The target is a DNA-binding protein of the YbaB/EbfC family from Deinococcus, or possibly one domain of it.

Target sequence: MDFQAQVRAAGFPEDVQVTVRPDGGDQVFRAVGHGTGAELRLTAEAVRMYGEGPATAAALTQLRKAVEAGLPPLGADGVAAHLTFLGD

The starting design is a 90-residue minibinder: SRRLTLEDTLELIAEYLGDEVKEAVEILLARKENVHYSIADDGSMVNLDFDHEGNDYMFAVFLDEEDEDIATVLYSINGRFYLVRAPLAN

Backbone model:
């Protein structure tokens, strides 16, 4: 399943764009809309522990919930919230 | 090819969280309150999350790539995660 299919399944609002970038061994998901944004780091440890598919779904759900709860104004790096998903 | 269904997901909830939680999810879905449910276009993945009695629940259900009668389930209760492989009902 491709990344944008998982983004659609996570249920982000239509006016929020979600992208992914690698950062070392981790993956960073970025959600931007309405002049606000959030990033969530999916660690390599979480991927090893849960598998890439399940870990991605859980991370995107957390990010979507943060977006739905409302984001503070953008910070200096163009995002308002920096989250980390580190499964159990 | 097999597709995950809401019934599959509810049976997994009953198995790992109990019938009371399954019944609560059915009510939340019927009322469209405090619940998010989606299924991938090809039926291979389900995302479900909901609040119940002050607890935050999340389920991510994936069909196994080799055996369509098996699902990989990652679920959480208040941010504590559990990973299981479970048979699907026929």
């Amino acid at each position: 399943m491709d990344f944008q299919a998982q983004v659609r399944a996570a249920g982000f609002p239509e006016d929020v764009q979600v992208t992914v970038r690698p950062d070392g061994g981790d993956q960073v998901f970025r959600a931007v809309g309405h002049g606000t944004g959030a990033e969530l780091r999916l660690t390599a440890e979480a991927v090893r522990m849960y598998g890439e598919g399940p870990a991605t779904a859980a991370a995107l759900t957390q990010l979507r919930k943060a977006v739905e709860a409302g984001l503070p104004p953008l910070g200096a790096d163009g995002v308002a919230a920096h989250l980390t998903f580190l499964g159990d | 090819s097999r597709r995950l269904t809401l019934e599959d997901t509810l049976e997994l909830i009953a198995e790992y969280l109990g019938d009371e939680v399954k019944e609560a999810v059915e009510i939340l879905l019927a009322r469209k309150e405090n619940v998010h449910y989606s299924i991938a276009d090809d039926g291979s993945m389900v995302n479900l999350d909901f609040d119940h009695e002050g607890n935050d629940y999340m389920f991510a259900v994936f069909l196994d790539e080799e055996d369509e009668d098996i699902a990989t389930v990652l679920y959480s209760i208040n941010g504590r995660f559990y990973l299981v492989r479970a048979p699907l009902a026929n």

The binder lays a sheet of strands against a mostly helical surface. At one side, its Ser38 and Asn47 hydrogen-bond to the backbone of target Ala9, while Ala40 and Met45 rest on target Met1. Binder Met58, Phe62, Leu74, Phe81 and Leu83 cover a largely nonpolar stretch from target Tyr50 to Thr61. Binder His36 lies against target Arg64, and Asp49 and Asp56 supply salt bridges to the basic patch of Arg64 and Lys65.

Nothing here is measured in a lab: all structures and outcomes are computed. Each trial edits the binder and is compared with the incumbent, the best design so far.

What happens with Lys32 to Asp and His36 to Asn? Predicted affinity falls. Position 32, in a loop, has no lasting contact with the target in either form. On the first strand, Asn36 gains a hydrogen bond to the backbone of target Ala9 but gives up the histidine's packing on Arg64. That may be a poor exchange, though the paired edits leave the cause open.

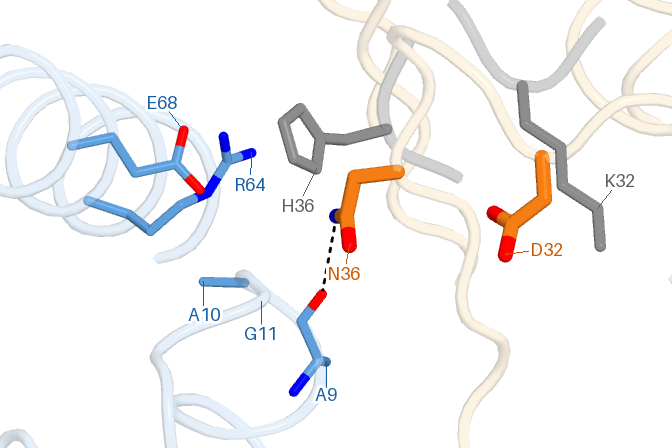
His36 to Asn and Lys32 to Asp, with old side chains in gray, new ones in orange, and target residues including Ala9 and Arg64 in blue. Dashes in these pictures mark polar contacts in a single prediction; the text follows the consensus of the predictions, so the two can differ.

How does the binder fare with His36 to Asp and Ala40 to Asp? It is predicted to bind far more weakly, and no reliable placement on the target emerges. An acid near target Arg64 sounds attractive, but aspartate lacks the histidine's flat packing face, and Asp40 puts a charge where alanine touches target Met1. Either could be responsible.

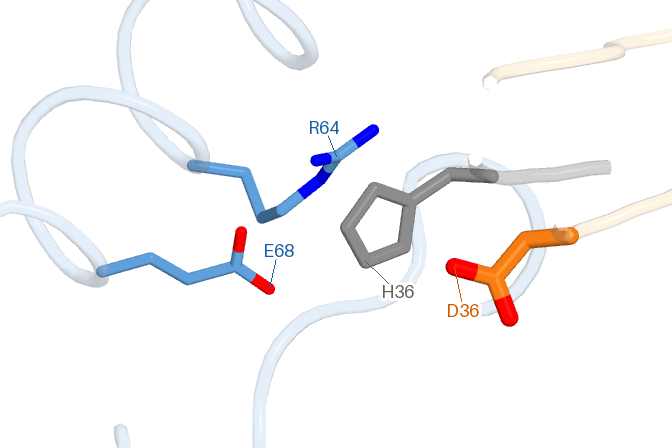
His36 to Asp, shown with target Arg64 and Glu68.

What about His36 to Tyr together with Phe81 to Trp? Predicted affinity is much lower. Tyr36 keeps target Arg64, packs along Ala9 to Gly11, and hydrogen-bonds to the backbone there. On the fifth strand, Trp81 keeps target Ala58 and Phe85 but loses Tyr50, while binder Met58 shifts from Ala58 toward Lys65. The larger rings may disturb the nonpolar fit; the added contacts evidently do not ensure a better design.

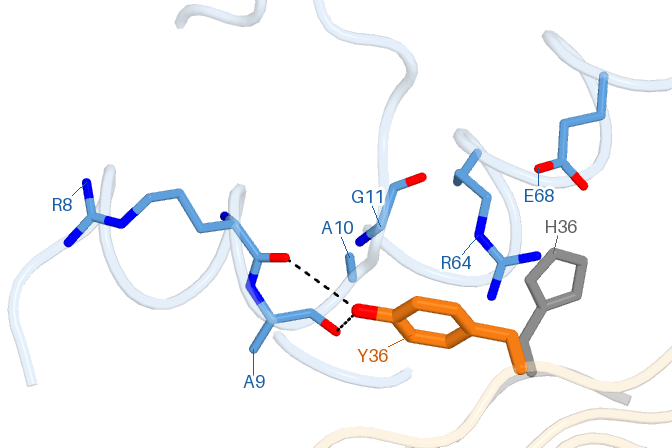
His36 to Tyr, with target Arg8 through Gly11, Arg64 and Glu68.

What does His36 to Asn do alone? Predicted affinity falls. The asparagine only grazes target Arg64, where the histidine lies against it. This suggests that the ring is useful, and that the same edit could account for the decline seen alongside Asp32.

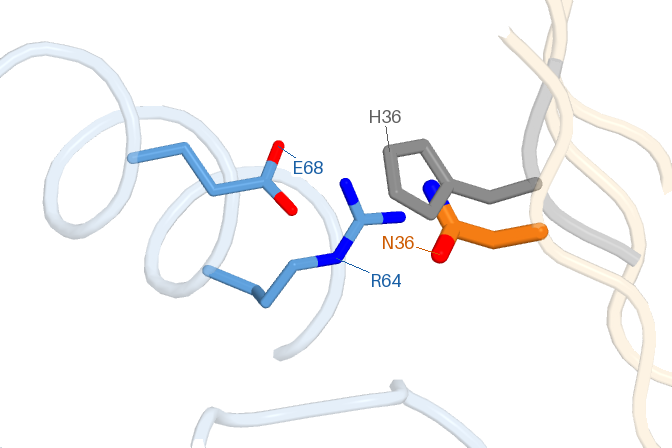
His36 to Asn beside target Arg64 and Glu68.

What follows from Asp49 to Trp and Leu74 to Tyr? The design is predicted to bind much more weakly, and its position on the target becomes uncertain. Tryptophan on the second strand cannot make the aspartate's salt bridges to target Arg64 and Lys65. On the fourth strand, tyrosine may be too bulky for the leucine's place against target Tyr50 and Pro54.

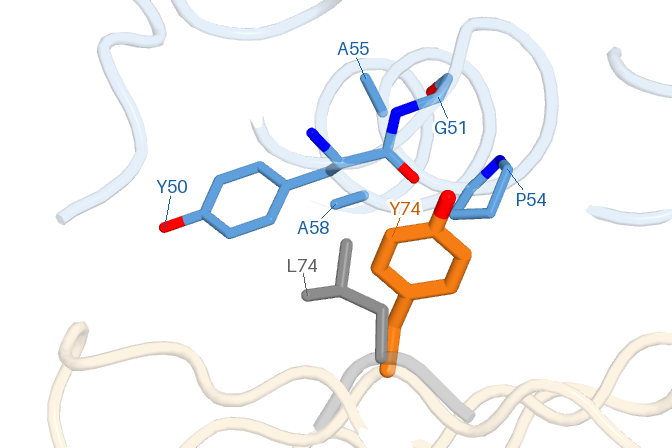
Leu74 to Tyr, overlaid on the earlier design's pose, near target Tyr50, Pro54 and Ala58.

How do Gly79 to Asp and Phe81 to Tyr turn out? Predicted affinity rises, and this design becomes the incumbent. Tyr81 preserves the phenylalanine's packing on target Tyr50, Ala58 and Phe85 and adds a hydrogen bond to Gln62. Loop residue Asp79 just brushes Gln62, where glycine has no steady contact. Keeping the ring while adding a polar tip is a plausible benefit, but the edits share the credit.

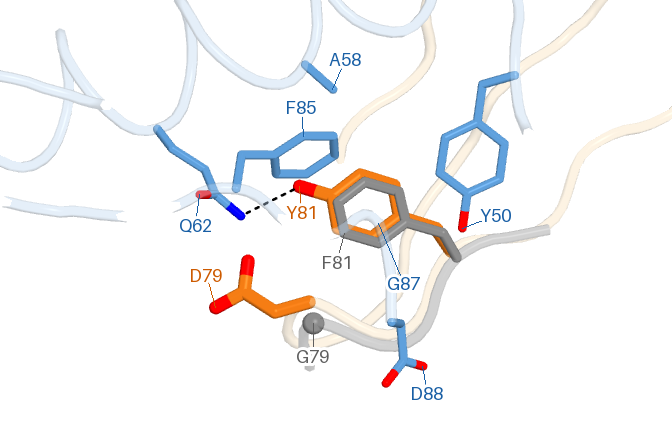
Phe81 to Tyr and Gly79 to Asp, with target Tyr50, Ala58, Gln62 and Phe85.

What is the effect of Leu83 to Glu? Predicted affinity is lower. This fifth-strand residue packs on target Tyr50 both before and after, so no lost contact explains the result. A charged carboxylate probably suits that aromatic surface less well than leucine, since it is costly to shield from water.

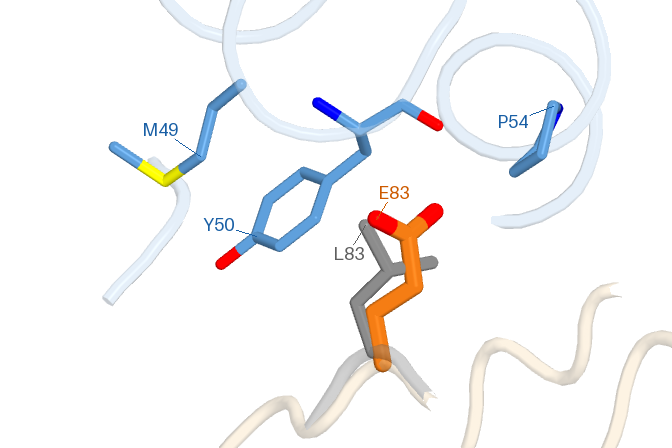
Leu83 to Glu near target Met49, Tyr50 and Pro54.

And Met58 to Asn with Phe62 to Ala, both on the third strand? The binder is predicted to bind more weakly. Asn58 retains target Thr61 but loses Ala58, and Ala62 reaches only Pro54, where the ring also covers Gly53 and Ala57. Binder Met45 picks up Gly53, but Asn47 loses Ala9 and Tyr81 loses Ala58. Small target residues seem to need sizeable binder side chains to reach them.

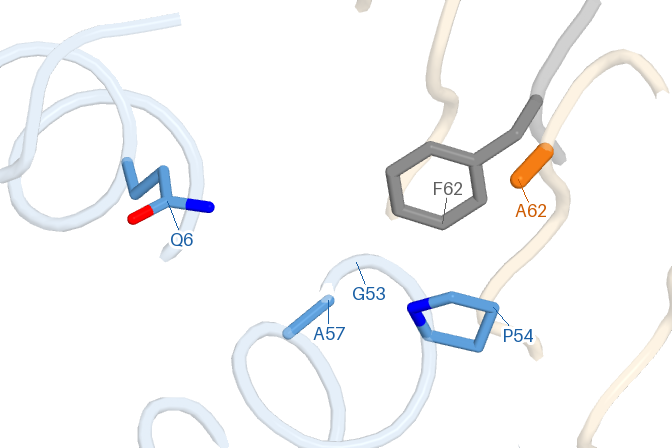
Phe62 to Ala, with target Gln6, Gly53, Pro54 and Ala57.

What comes of Ser44 to Glu and Asn47 to Lys? Predicted affinity falls steeply, with no dependable model of the complex. Ser44, in a loop, only skims target Met1, whereas Asn47 on the second strand packs on Ala9 and hydrogen-bonds to its backbone. A long, charged lysine may not fit that close approach, although the glutamate could also contribute.

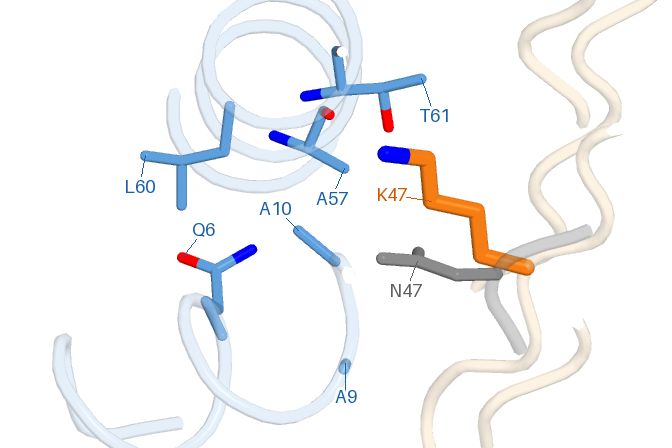
Asn47 to Lys, superimposed on the earlier design's pose, among target Ala9, Ala10, Ala57 and Thr61.

Where do Ala60 to Lys and Phe62 to Leu leave the design? Its predicted affinity is far lower, and it finds no convincing seat on the target. Ala60 lies just at the edge of contact with target Ala57, so lysine may force bulk and charge into a narrow space. Leucine also removes the ring covering target Gly53, Pro54 and Ala57. The two effects cannot be separated.

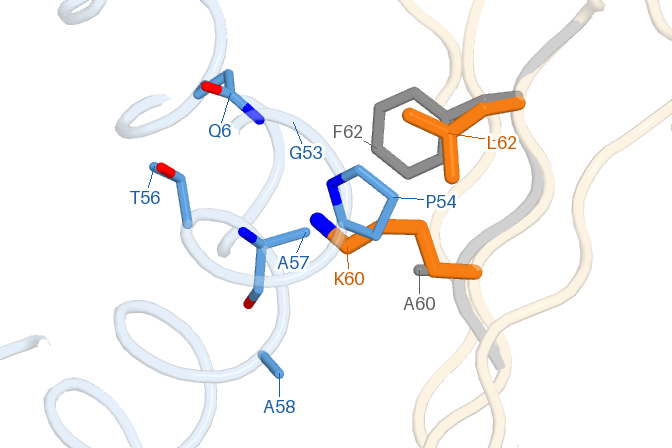
Phe62 to Leu and Ala60 to Lys, laid onto the earlier design's pose, with target Gly53, Pro54, Ala57 and Ala58.

What happens with Phe62 to Tyr and Asp79 to Ser? The design is predicted to bind far more weakly. Tyr62 forms hydrogen bonds to target Gln6 and the Gly53 backbone and still packs on Gly53 and Pro54, but it loses Ala57. Ser79 trades a faint touch on target Gln62 for one on Asp88. The hydroxyl may pull the ring out of position, though the contacts hardly explain so large a drop.

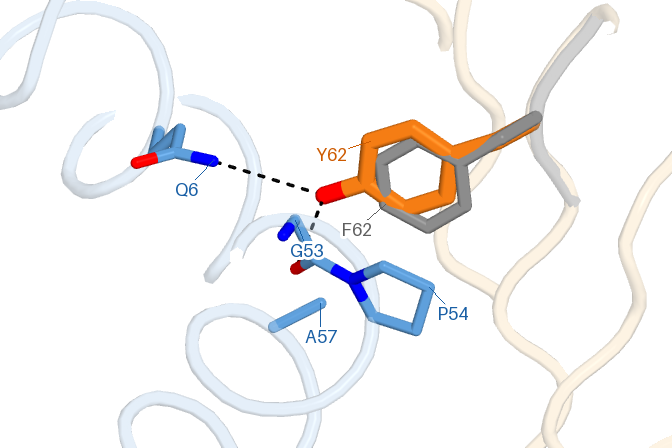
Phe62 to Tyr alongside target Gln6, Gly53, Pro54 and Ala57.

How about Thr72 to Phe and Leu83 to Val? Predicted affinity falls sharply. On the fourth strand, Phe72 packs on target Pro54, which threonine scarcely reaches, and Val83 still meets target Tyr50. Crowding by the ring or thinner coverage by valine is possible, but the contacts show no clear cause.

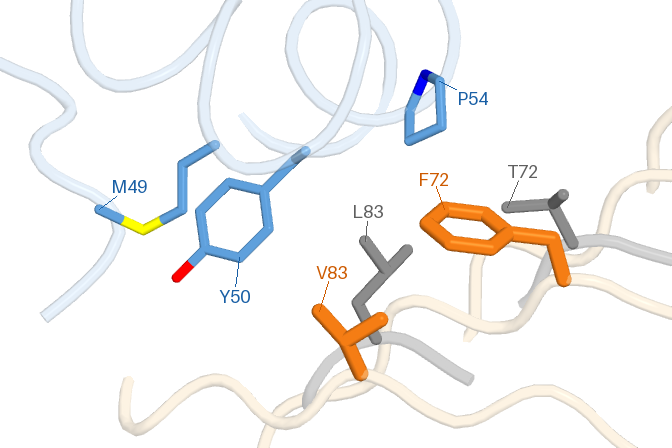
Leu83 to Val and Thr72 to Phe, with target Met49, Tyr50 and Pro54.

What does Tyr57 to Glu do? Predicted affinity is lower. The third-strand tyrosine makes only marginal contact with target Lys65, and the glutamate forms no lasting contact at all. Binder Asp56 now packs on Lys65, but Met58 loses target Thr61 and Tyr81 loses target Ala58. Tyr57 may therefore help indirectly, by supporting the sheet that positions those residues.

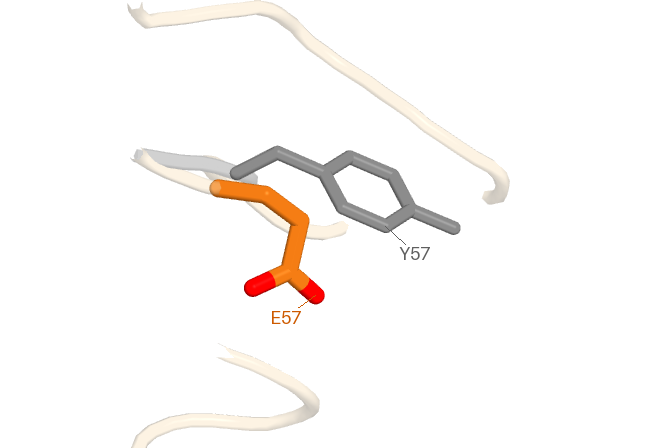
Tyr57 to Glu, with no target residue near enough to be drawn.

What is the result of Ala40 to Lys and Met58 to Arg? The binder is predicted to bind much more weakly, and no trustworthy binding arrangement appears. The edits put positive charges where nonpolar side chains meet the target, at Met1 and at Ala58 and Thr61 respectively. Arg58 might also be repelled by nearby target Lys65, but neither edit is tested alone.

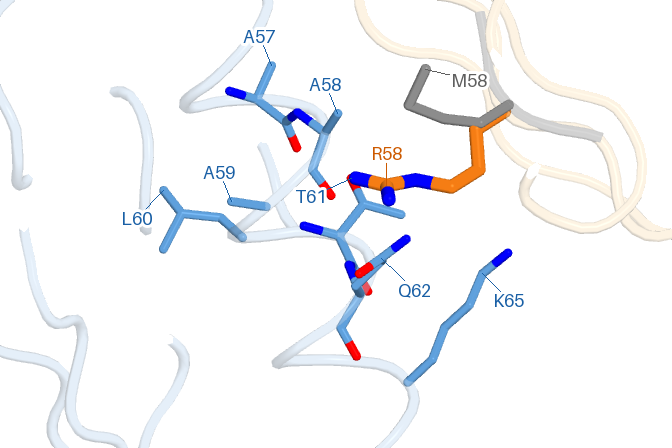
Met58 to Arg, placed on the earlier design's pose, near target Ala58, Thr61 and Lys65.

How do Ser44 to Pro and Thr72 to Ala fare? Predicted affinity is much lower. Pro44 grazes target Met1 as serine does, and Ala72 loses a faint contact with Pro54. Binder Asn47 gains a hydrogen bond to target Thr61 but stops packing on Ala9, while Asp49 slips off Thr61. These changes seem modest for the loss; proline may distort the loop, or alanine may weaken the strand.

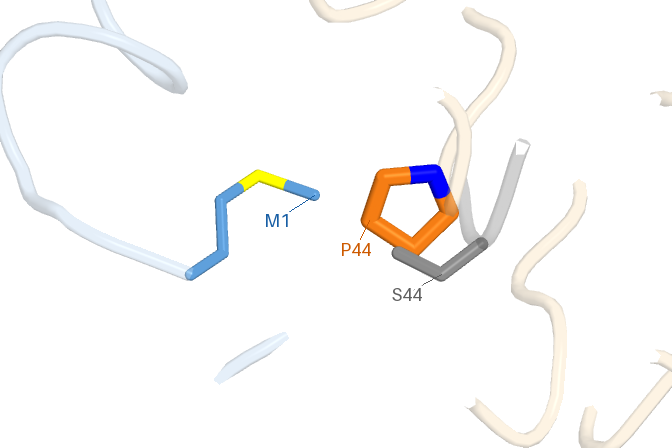
Ser44 to Pro next to target Met1.

What happens with Leu74 to Ala? Predicted affinity falls a long way. Leucine packs on target Tyr50 and Pro54, whereas alanine loses the former and hardly reaches the latter. As a single edit, this is good evidence that the modelled interface depends on filling that space with a well-fitting nonpolar side chain.

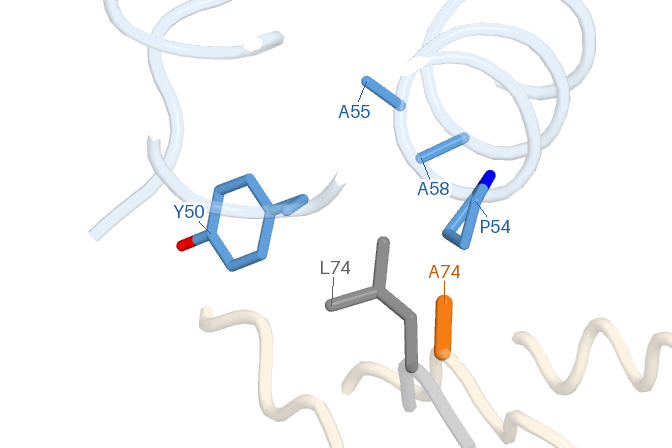
Leu74 to Ala, with target Tyr50, Pro54, Ala55 and Ala58.

And Ser38 to His with Leu74 to His? The design is predicted to bind far more weakly, with no credible docking position. His38 puts a ring where a small first-strand serine sits against target Ala9, and His74 brings polarity to the patch at target Tyr50 and Pro54. Crowding at one site and mismatched chemistry at the other are both plausible.

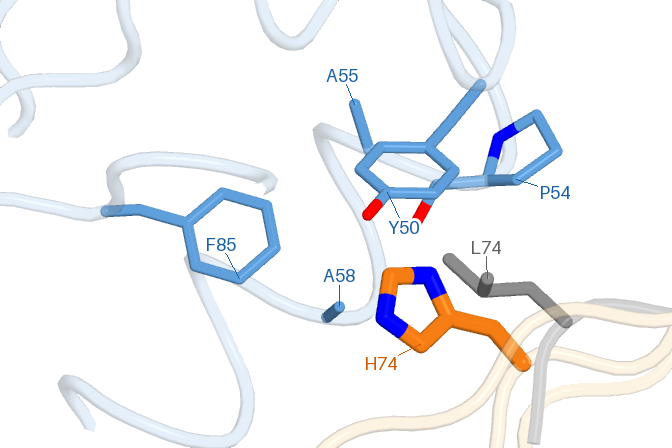
Leu74 to His among target Tyr50, Pro54, Ala58 and Phe85.

What does Asp79 to Ala do? Predicted affinity is essentially unchanged, and the incumbent stays. The light touch on target Gln62 disappears, as does binder Tyr81's hydrogen bond to that residue. Neither the aspartate nor that bond therefore seems necessary. The earlier gain could come from another effect of Tyr81 or from replacing the flexible glycine.

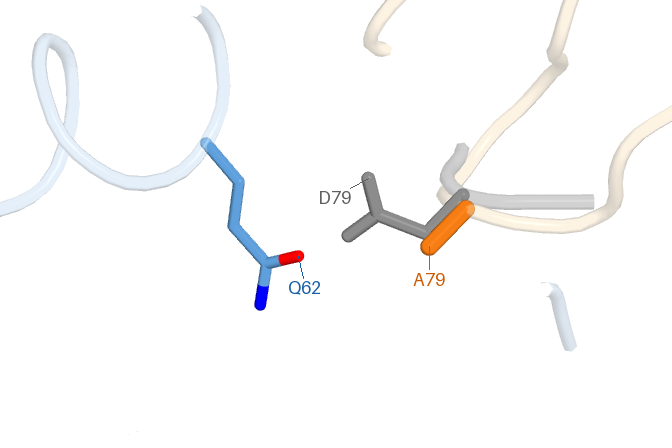
Asp79 to Ala beside target Gln62.

What comes of Ser38 to Ala? Predicted affinity rises, and the edit is kept. Alanine gives up the serine's hydrogen bond to the backbone of target Ala9 but still packs on that residue, and binder His36 gains packing on Ala10. A small nonpolar group may fit this close contact better, without the cost of burying a hydroxyl.

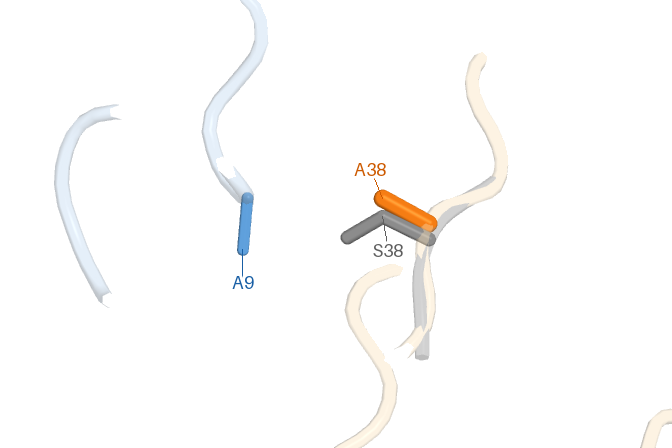
Ser38 to Ala against target Ala9.

The best design overall carries Ser38 to Ala, Gly79 to Asp and Phe81 to Tyr. It is predicted to bind more tightly than the starting design, and its interface is modelled with confidence.

Final sequence: SRRLTLEDTLELIAEYLGDEVKEAVEILLARKENVHYAIADDGSMVNLDFDHEGNDYMFAVFLDEEDEDIATVLYSINDRYYLVRAPLAN

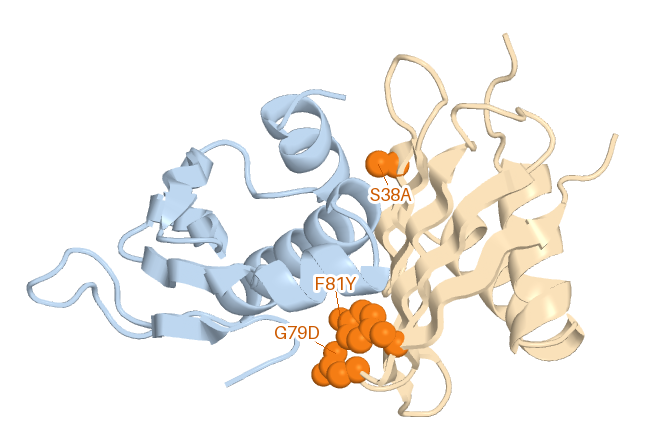
The final complex, with the target in pale blue, the binder in pale orange, and side chains that differ from the start as orange spheres.

The predictions favor a binder sheet that covers the target's nonpolar helical surface closely. Leu74 against target Tyr50 and Pro54 has the clearest support, and leucine is preferred to glutamate at position 83. The favored design also has Tyr81 over target Tyr50, Ala58 and Phe85, Phe62 over Gly53 to Ala57, and Met58 on Ala58 and Thr61, though the evidence for these comes from paired edits.

Near target Ala9, the predictions favor a small nonpolar residue at binder position 38 and retain Asn47's backbone hydrogen bond, with Ala40 and Met45 meeting target Met1. At the basic patch, they retain His36 and Asp49 against target Arg64 and Asp56 opposite Lys65. Binder Tyr57 is worth keeping despite its slight contact, while position 79 accepts aspartate or alanine. The changes to avoid are shrinking the main packing residues, putting charge on the nonpolar face, and adding bulk or hydrogen bonds at the expense of the existing fit.